# Side-chain edits to a minibinder against a TIGR00725 family protein

The target was a TIGR00725 family protein, or possibly one domain of it, with the sequence: MVTRIGVIGRDGEIPEKIKDICEQIGAEIAKKDCILICGGRTGVMEAACRGAKKAGGVTVGILQSTDKNEANQYVDIPITTGMGKIRNALVVISSDVLIAINGRTGTLSEIAIALNHGKPVVMVNGTSCVGEPLKDPNLFFADAKDAVGVALDLVK

The starting design was a 91-residue minibinder: SEKKEKKDKETKEIMLNVMAEKAEKFDNKFMKFLNADGSKRAEKYKEAKDYFNSIDPHLEKIMELLDKHDAGETEGFSENVMAVVKELAKV

In silico complex, binder last:
């Protein structure tokens, strides 16, 4: 069974430093022969997908809409839902472990959903993730270079 | 000031706990939708979607306040966030 790593984080405009981190993590997911799961939109999702594609990986985007062409250009497998924002629960449920990068309130809901299902979440240090004050045995922290390795160690 | 920074940190903690509680409530409703069958599936979908729509504007407002605070616009942060959190807690 191939490990599915969910990548969650800010949509839209993100700093170049964060973009570089996302690409690094996406590439590492690919190098570890894991599938990248995301919401298929822009920002963190697109940068991570780009990194994974450059390293020869497989990317899955679970989309808010019914139009598969709305996925960012680095999504291999777009899955339309038509659910709008509530599709975020499917991103979490489809993942074995999650990596949160530069996350705000939308990412907080995905983190909370993951913890509700007993799924590990790896918060990437130095990316201003909103969930940092939360305390939960399934919440972990790692630098960008270690995040995928930590995530894989947590998958049973 | 140190007092203001401490108050802002405490506000963020309260905010995160309330937001996590509401996200869990949404998740529970969404799971009922996924597990429903027949005509009950549409009803459970509507319940989950309506609930998310009731919390989402509050989450969006909090995101704006957090972005302003990170950018150094810290005047009134605690008061503004707590006003939103009080409304969110009612849902």
């Amino acid at each position: 069974m191939v490990t599915r790593i969910g990548v969650i984080g800010r949509d839209g405009e993100i700093p170049e430093k964060i973009k570089d981190i996302c690409e690094q993590i996406g590439a590492e997911i690919a190098k570890k022969d894991c599938i990248l799961i995301c919401g298929g939109r822009t920002g963190v999702m697109e940068a991570a997908c780009r990194g994974a594609k450059k390293a020869g990986g497989v990317t899955v985007g679970i989309l808010q809409s019914t139009d598969k062409n709305e996925a960012n250009q680095y999504v291999d497998i777009p899955i339309t839902t038509g659910m709008g924002k509530i599709r975020n629960a499917l991103v979490v449920i489809s993942s074995d472990v999650l990596i949160a990068i530069n996350g705000r309130t939308g990412t907080l809901s995905e983190i909370a959903i993951a913890l509700n299902h007993g799924k590990p979440v790896v918060m990437v240090n130095g990316t201003s993730c909103v969930g940092e004050p939360l305390k939960d045995p399934n919440l972990f922290f790692a630098d960008a270079k270690d995040a995928v390795g930590v995530a894989l160690d947590l998958v049973k | 000031s140190e007092k203001k920074e401490k108050k802002d940190k405490e506000t963020k903690e309260i905010m995160l706990n309330v937001m996590a509680e509401k996200a869990e409530k949404f998740d529970n409703k969404f799971m009922k939708f996924l597990n429903a069958d027949g005509s009950k599936r549409a009803e459970k979908y509507k319940e989950a979607k309506d609930y998310f729509n009731s919390i989402d504007p509050h989450l969006e407002k909090i995101m704006e306040l957090l972005d302003k605070h990170d950018a150094g616009e810290t005047e009134g942060f605690s008061e503004n966030v707590m006003a939103v959190v009080k409304e969110l807690a009612k849902v």

The site comprised two largely helical stretches of the target, from Lys85 to Ile93 and from Thr105 to His117, bordered by loops bearing Arg10, Met83, Arg104, Val130, Pro133 and Leu134. The binder lay against it with its first two helices.

Each mutant was made from, and compared with, the best design so far, called the incumbent. All structures were modelled, and every statement about binding is a prediction drawn from them rather than a measurement.

## E13D and D67S

For E13D with D67S, the prediction was a large reduction in binding. On binder helix 2, Asp67 had formed salt bridges with the target's Arg10 and Arg104, whereas neutral serine offered only a hydrogen bond to Arg104. On helix 1, shortening Glu13 removed a faint contact with target Pro133. The lost charge pairing seemed the likelier cause, although the edits were not separated.

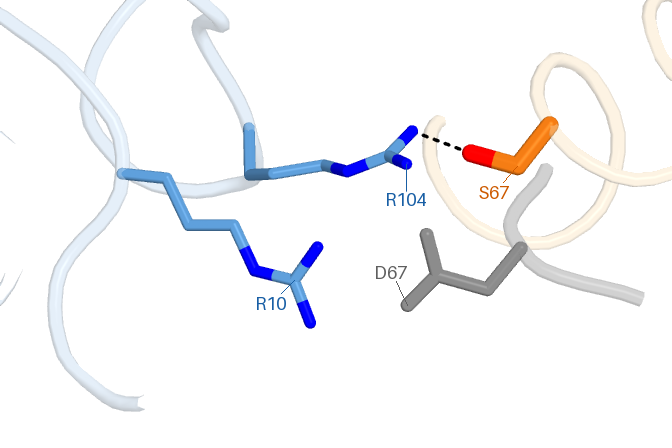
D67S beside target Arg10 and Arg104, with the old side chain in gray, the new one in orange and target residues in blue. Only one of the repeated predictions is pictured each time, with dashes for its possible hydrogen bonds; only those that persist from model to model count as bonds in the text.

## E60N and D67E

With E60N and D67E, predicted binding went down. The binder's Asn60 could not keep the salt bridge that glutamate had made with target Lys85. Binder Glu67 retained its charge and still paired with target Arg104, but no longer with Arg10, suggesting that side-chain length mattered at this position as well as charge.

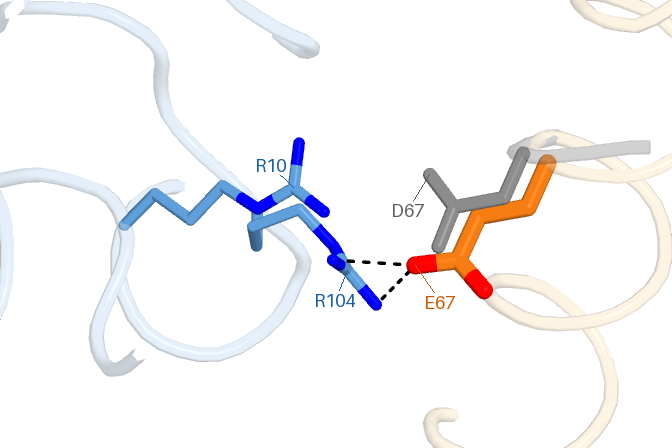
D67E with the target's Arg10 and Arg104.

## N17E and Y45A

The binder was changed by N17E and Y45A, and the modelled outcome was a steep decline in binding. Tyr45, on its second helix, had rested against target Ile86, a contact that alanine did not maintain. Binder position 17 lost a marginal contact with target Leu134, and binder Asn28 its hydrogen bond to target Asn116. Removing the ring plausibly left part of a hydrophobic surface uncovered.

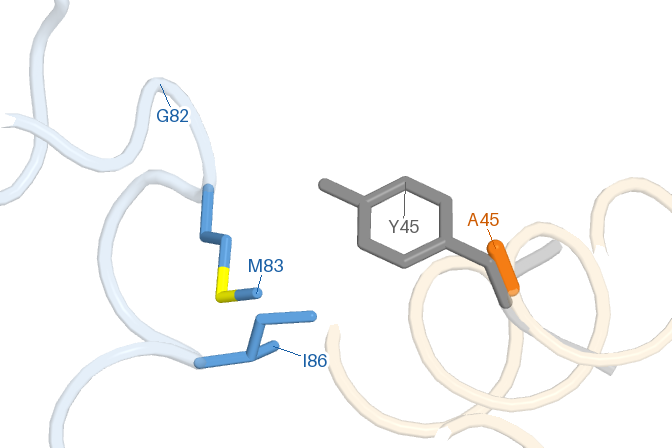
Y45A near target Gly82, Met83 and Ile86.

## M31E and M63L

Computed against the incumbent, M31E with M63L was unfavorable for binding. Binder Glu31 stayed against target His117 and added a hydrogen bond to it, while Leu63, like methionine, lay on target Arg104 and Thr105. The binder's Phe26 and Phe30 gained contacts with target Ala89 and Ile93, respectively, but its Phe33 left target Met83. These mixed changes did not explain the decline.

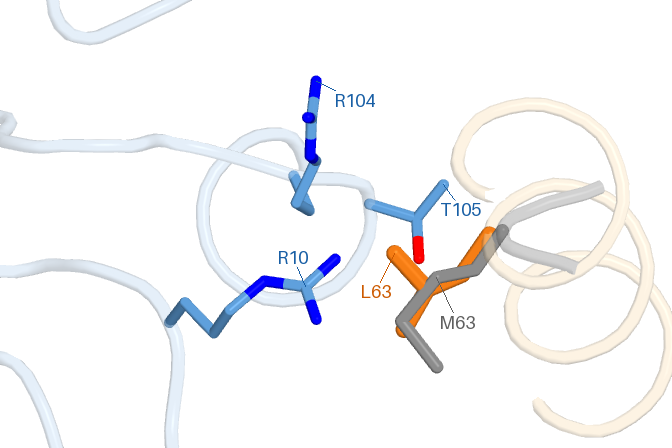
M63L alongside target Arg10, Arg104 and Thr105.

## F30Q and L59F

The F30Q and L59F substitutions greatly reduced predicted affinity, and the mutant could not be placed reliably on the target. In the incumbent, binder Phe30 sat among target Met83, Ile86, Ala89 and Leu90, and the backbone of binder Leu59 was hydrogen-bonded to target Thr105. A polar amide may have suited the hydrophobic patch poorly, or the new ring at position 59 may have crowded that bond.

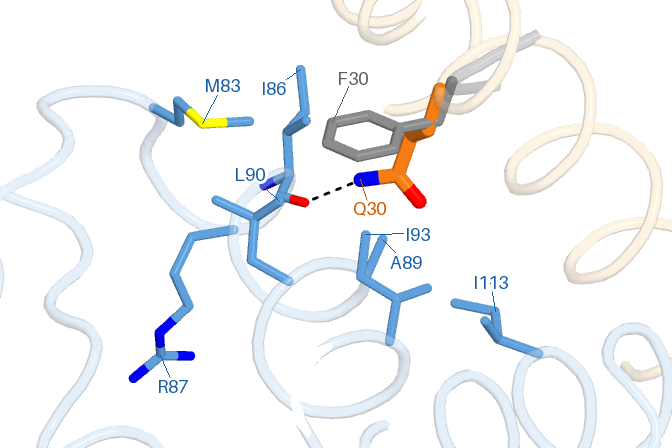
F30Q and surrounding target residues, including Met83, Ile86, Ala89 and Leu90.

## M19V and E24M

The mutant carrying M19V and E24M was predicted to bind far better than the incumbent, and replaced it. On binder helix 1, Met24 kept glutamate's contact with target Asn116 and also reached Ala112. The smaller Val19 stayed on target Leu108 but gave up Thr105, and binder Leu66 came against target Val130. Exchanging a carboxylate for a flexible nonpolar chain may have made this surface easier to bury, though neither edit was tested alone.

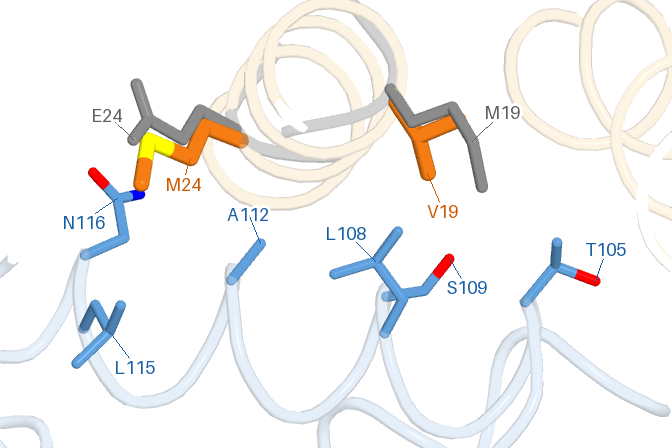
E24M and M19V facing target Thr105, Leu108, Ser109, Ala112, Leu115 and Asn116.

## L16F and A20W

For L16F with A20W, the prediction was reduced binding. Binder Leu16 had fitted among target Leu108, Val130, Gly131, Pro133 and Leu134, of which phenylalanine retained only Leu108 and Pro133. Binder Trp20 spread over target Ile111, Ala112, Leu115 and Leu134, a surface alanine had scarcely reached. The hydrogen bond from binder Asn28 to target Asn116 also disappeared, so the added bulk may have disturbed the seating of helix 1.

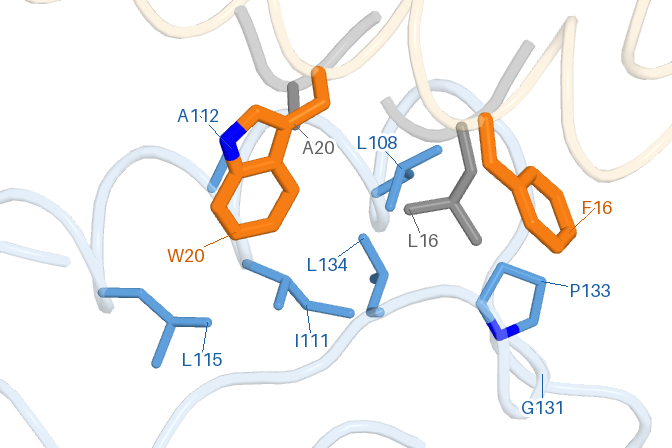
L16F and A20W with target residues including Leu108, Ile111, Leu115, Pro133 and Leu134.

## A23L and K49R

With A23L and K49R, predicted binding stayed about level, and the incumbent was retained. Binder Leu23 extended alanine's contact with target Ser109 to Leu108 and Ala112, while Arg49 only grazed target Ile86, where lysine had rested. Elsewhere, contacts with target Pro133 and Val130 and the salt bridge to Arg10 were lost. The gains and losses may have cancelled.

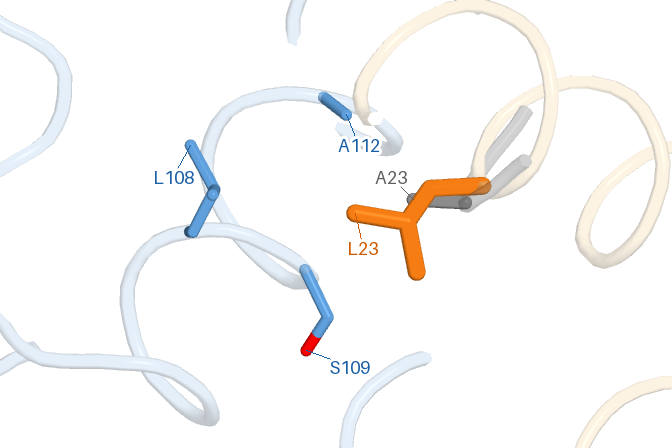
A23L opposite target Leu108, Ser109 and Ala112.

## D27H and L66T

The edits D27H and L66T were made, and the modelled result was a severe decline in binding, with no dependable arrangement of the complex. Binder Asp27 had lain against target Ile113 and hydrogen-bonded to Asn116 and His117, a geometry that a bulkier, mostly neutral imidazole might not reproduce. Binder Leu66 had covered target Val130, for which threonine offered less nonpolar surface.

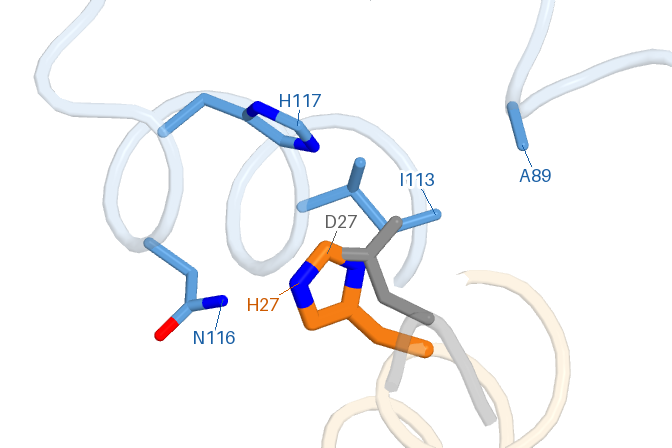
D27H with target Ala89, Ile113, Asn116 and His117.

## F30A and L66V

Computed against the incumbent, F30A with L66V was strongly unfavorable for binding. Binder Ala30 touched only Ile86 of the target patch that phenylalanine had filled, and binder Val66 fell short of target Val130. The binder's Lys49 and Phe52 also lost target Ile86. Although its Leu34 gained target Met83 and Leu90, such neighboring contacts apparently could not make up for the two shortened side chains.

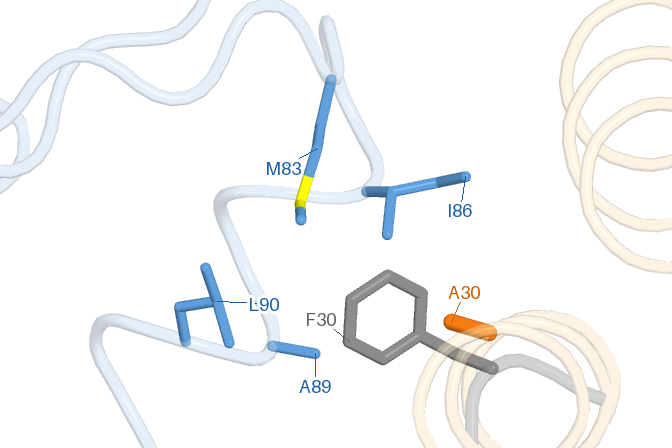
F30A over target Met83, Ile86, Ala89 and Leu90.

## L34M and L66M

The L34M and L66M substitutions were roughly neutral for predicted affinity and were not carried forward. Binder Met34 settled on target Leu90, whereas leucine had merely brushed Ile93. Conversely, binder Met66 made only a glancing contact with target Val130, which leucine had covered. One peripheral hydrophobic contact seemed to have been traded for another.

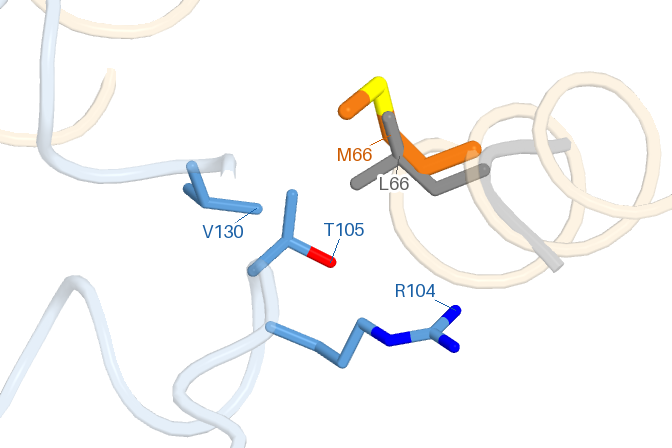
L66M near target Arg104, Thr105 and Val130.

## N17H and M24L

The mutant carrying N17H and M24L was predicted to bind more weakly than the incumbent. Binder Leu24 kept target Asn116 but lost Ala112, and position 17 exchanged a slight contact with target Leu134 for one with Pro133. The binder's Asn28 and Leu66 also lost their hold on target Asn116 and Val130. Unbranched methionine may have reached where leucine could not, although His17 could share the responsibility.

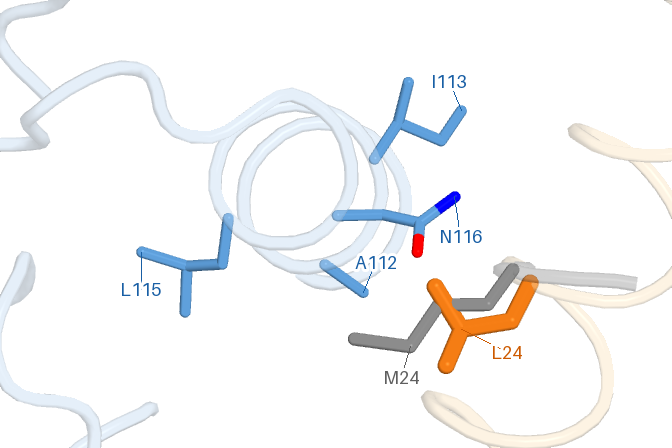
M24L beside target Ala112, Ile113, Leu115 and Asn116.

## A23L and F30W

For A23L with F30W, the prediction was a large loss of binding, and no trustworthy bound structure emerged. Both edits enlarged residues on binder helix 1, one facing target Ser109 and the other the patch around target Ile86. Because A23L had been tolerated alongside K49R, an oversized indole at position 30 was the more plausible cause, although the two enlargements might have been harmful only together.

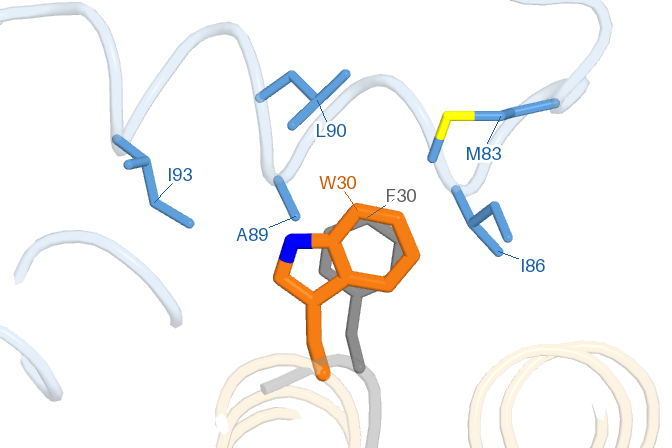
F30W with target Met83, Ile86, Ala89, Leu90 and Ile93.

## F52Q and D67Q

With F52Q and D67Q, predicted binding fell. Binder Phe52 had lain across target Lys85 and Ile86, and glutamine kept only the latter. Binder Gln67 formed neither of aspartate's salt bridges and hardly reached target Arg104. The result agreed with the earlier serine and glutamate mutants in suggesting a preference for aspartate there, though each carried a second edit.

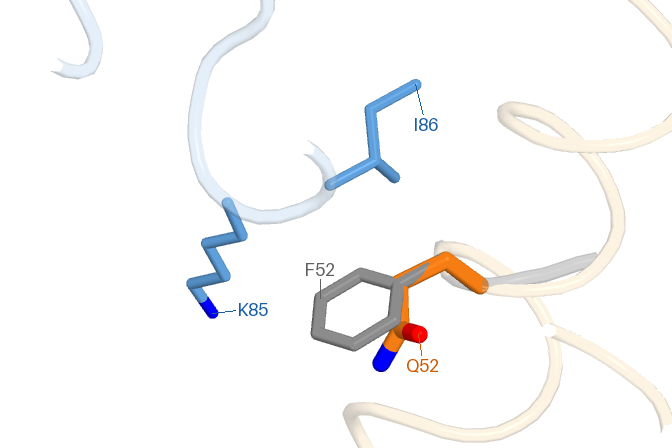
F52Q next to target Lys85 and Ile86.

## L16I and F30Y

The binder received L16I and F30Y, and the modelled outcome was an improvement in binding that made this mutant the incumbent. Its Ile16 met the same target residues as leucine had, namely Leu108 and the loop around Pro133, and its Tyr30 occupied the same patch as phenylalanine. Binder Leu66 added a contact with target Arg104. The β-branched isoleucine may have fitted more closely, but such similar contacts left the gain largely unexplained.

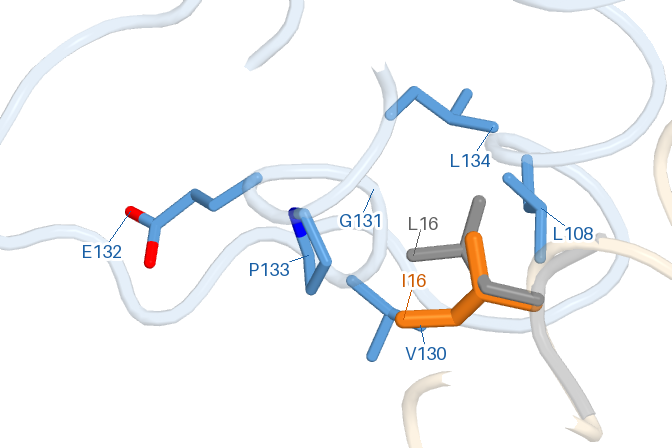
L16I against target Leu108 and the loop from Val130 to Leu134.

## Y30F and M63D

Computed against the incumbent, Y30F with M63D was favorable for binding, and both edits were carried forward. Restoring the binder's Phe30 left that position's partners unchanged. Binder Met63 had by now touched only target Arg104, whereas aspartate also met Thr105, hydrogen-bonding to its backbone and side chain. These bonds, made by an acid beside a basic residue, offered a reasonable explanation, though the reversion may have contributed. Binder Leu66 meanwhile left target Val130.

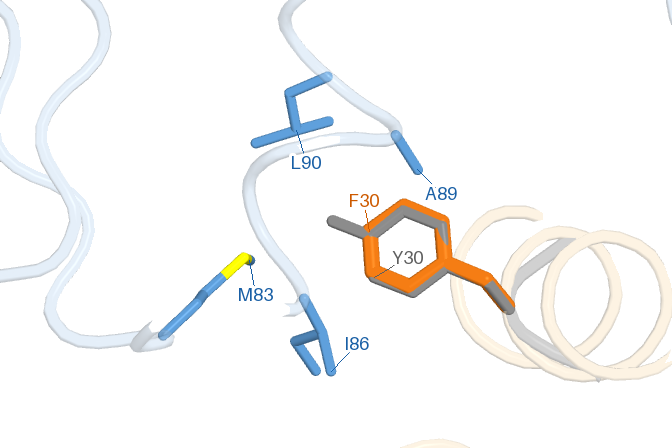
Y30F among target Met83, Ile86, Ala89 and Leu90.

## V19F and E60W

The V19F and E60W substitutions reduced predicted affinity, and the incumbent stood. Binder Phe19 reached target Thr105 and Ser109 in addition to Leu108, but Trp60 gave up glutamate's salt bridge with target Lys85 and found no lasting partner. The broader contact at position 19 either failed to offset that loss or was itself a poor fit.

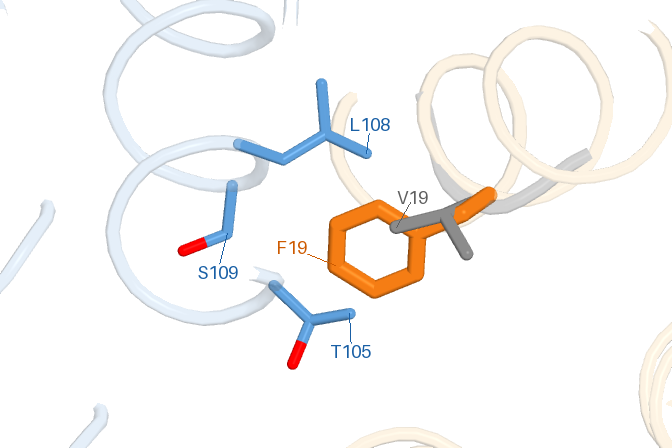
V19F facing target Thr105, Leu108 and Ser109.

## The final design and the preferences of the site

The best design overall carried L16I, M19V, E24M and M63D: SEKKEKKDKETKEIMINVVAEKAMKFDNKFMKFLNADGSKRAEKYKEAKDYFNSIDPHLEKIDELLDKHDAGETEGFSENVMAVVKELAKV

It was predicted to bind far better than the starting design, and its interface was modelled with confidence.

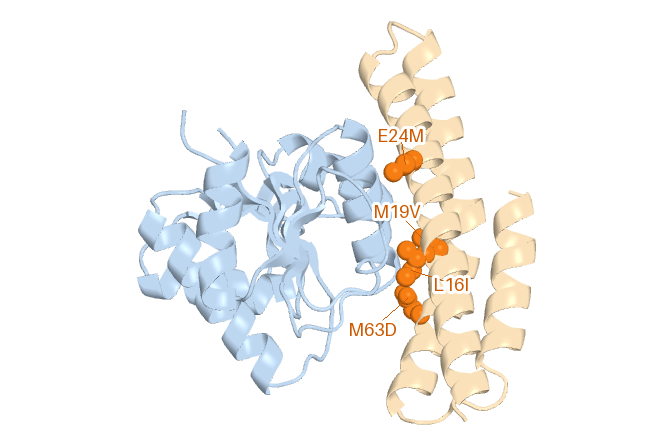
The final complex, with the target in pale blue, the binder in pale orange and the side chains that differ from the start as orange spheres.

Because the edits came in pairs, preferences at single positions remained inferences. On binder helix 1, the predictions favored nonpolar side chains of well-matched size: Ile16 against target Leu108 and the Pro133 loop, a compact Val19 on target Leu108, and a flexible Met24 across target Ala112 and Asn116. They also favored phenylalanine or tyrosine at position 30, over target Met83, Ile86, Ala89 and Leu90, and aspartate at position 27 to hydrogen-bond with target Asn116 and His117.

On binder helix 2, the predictions favored aromatic rings at positions 45 and 52 around target Ile86, followed by a series of acids. The binder's Asp56 and Glu60 paired with target Lys85, its Asp63 hydrogen-bonded to target Thr105, and its Asp67 bridged target Arg10 and Arg104, the latter shared with binder Asp70.

The changes to avoid, on these predictions, were removing the acids at binder positions 27, 60 and 67, lengthening Asp67, stripping the rings from around target Ile86, and placing alanine, glutamine or tryptophan at position 30. Mutants with bulkier residues at binder positions 19, 20 or 23 touched more of the target locally, yet none was predicted to bind better.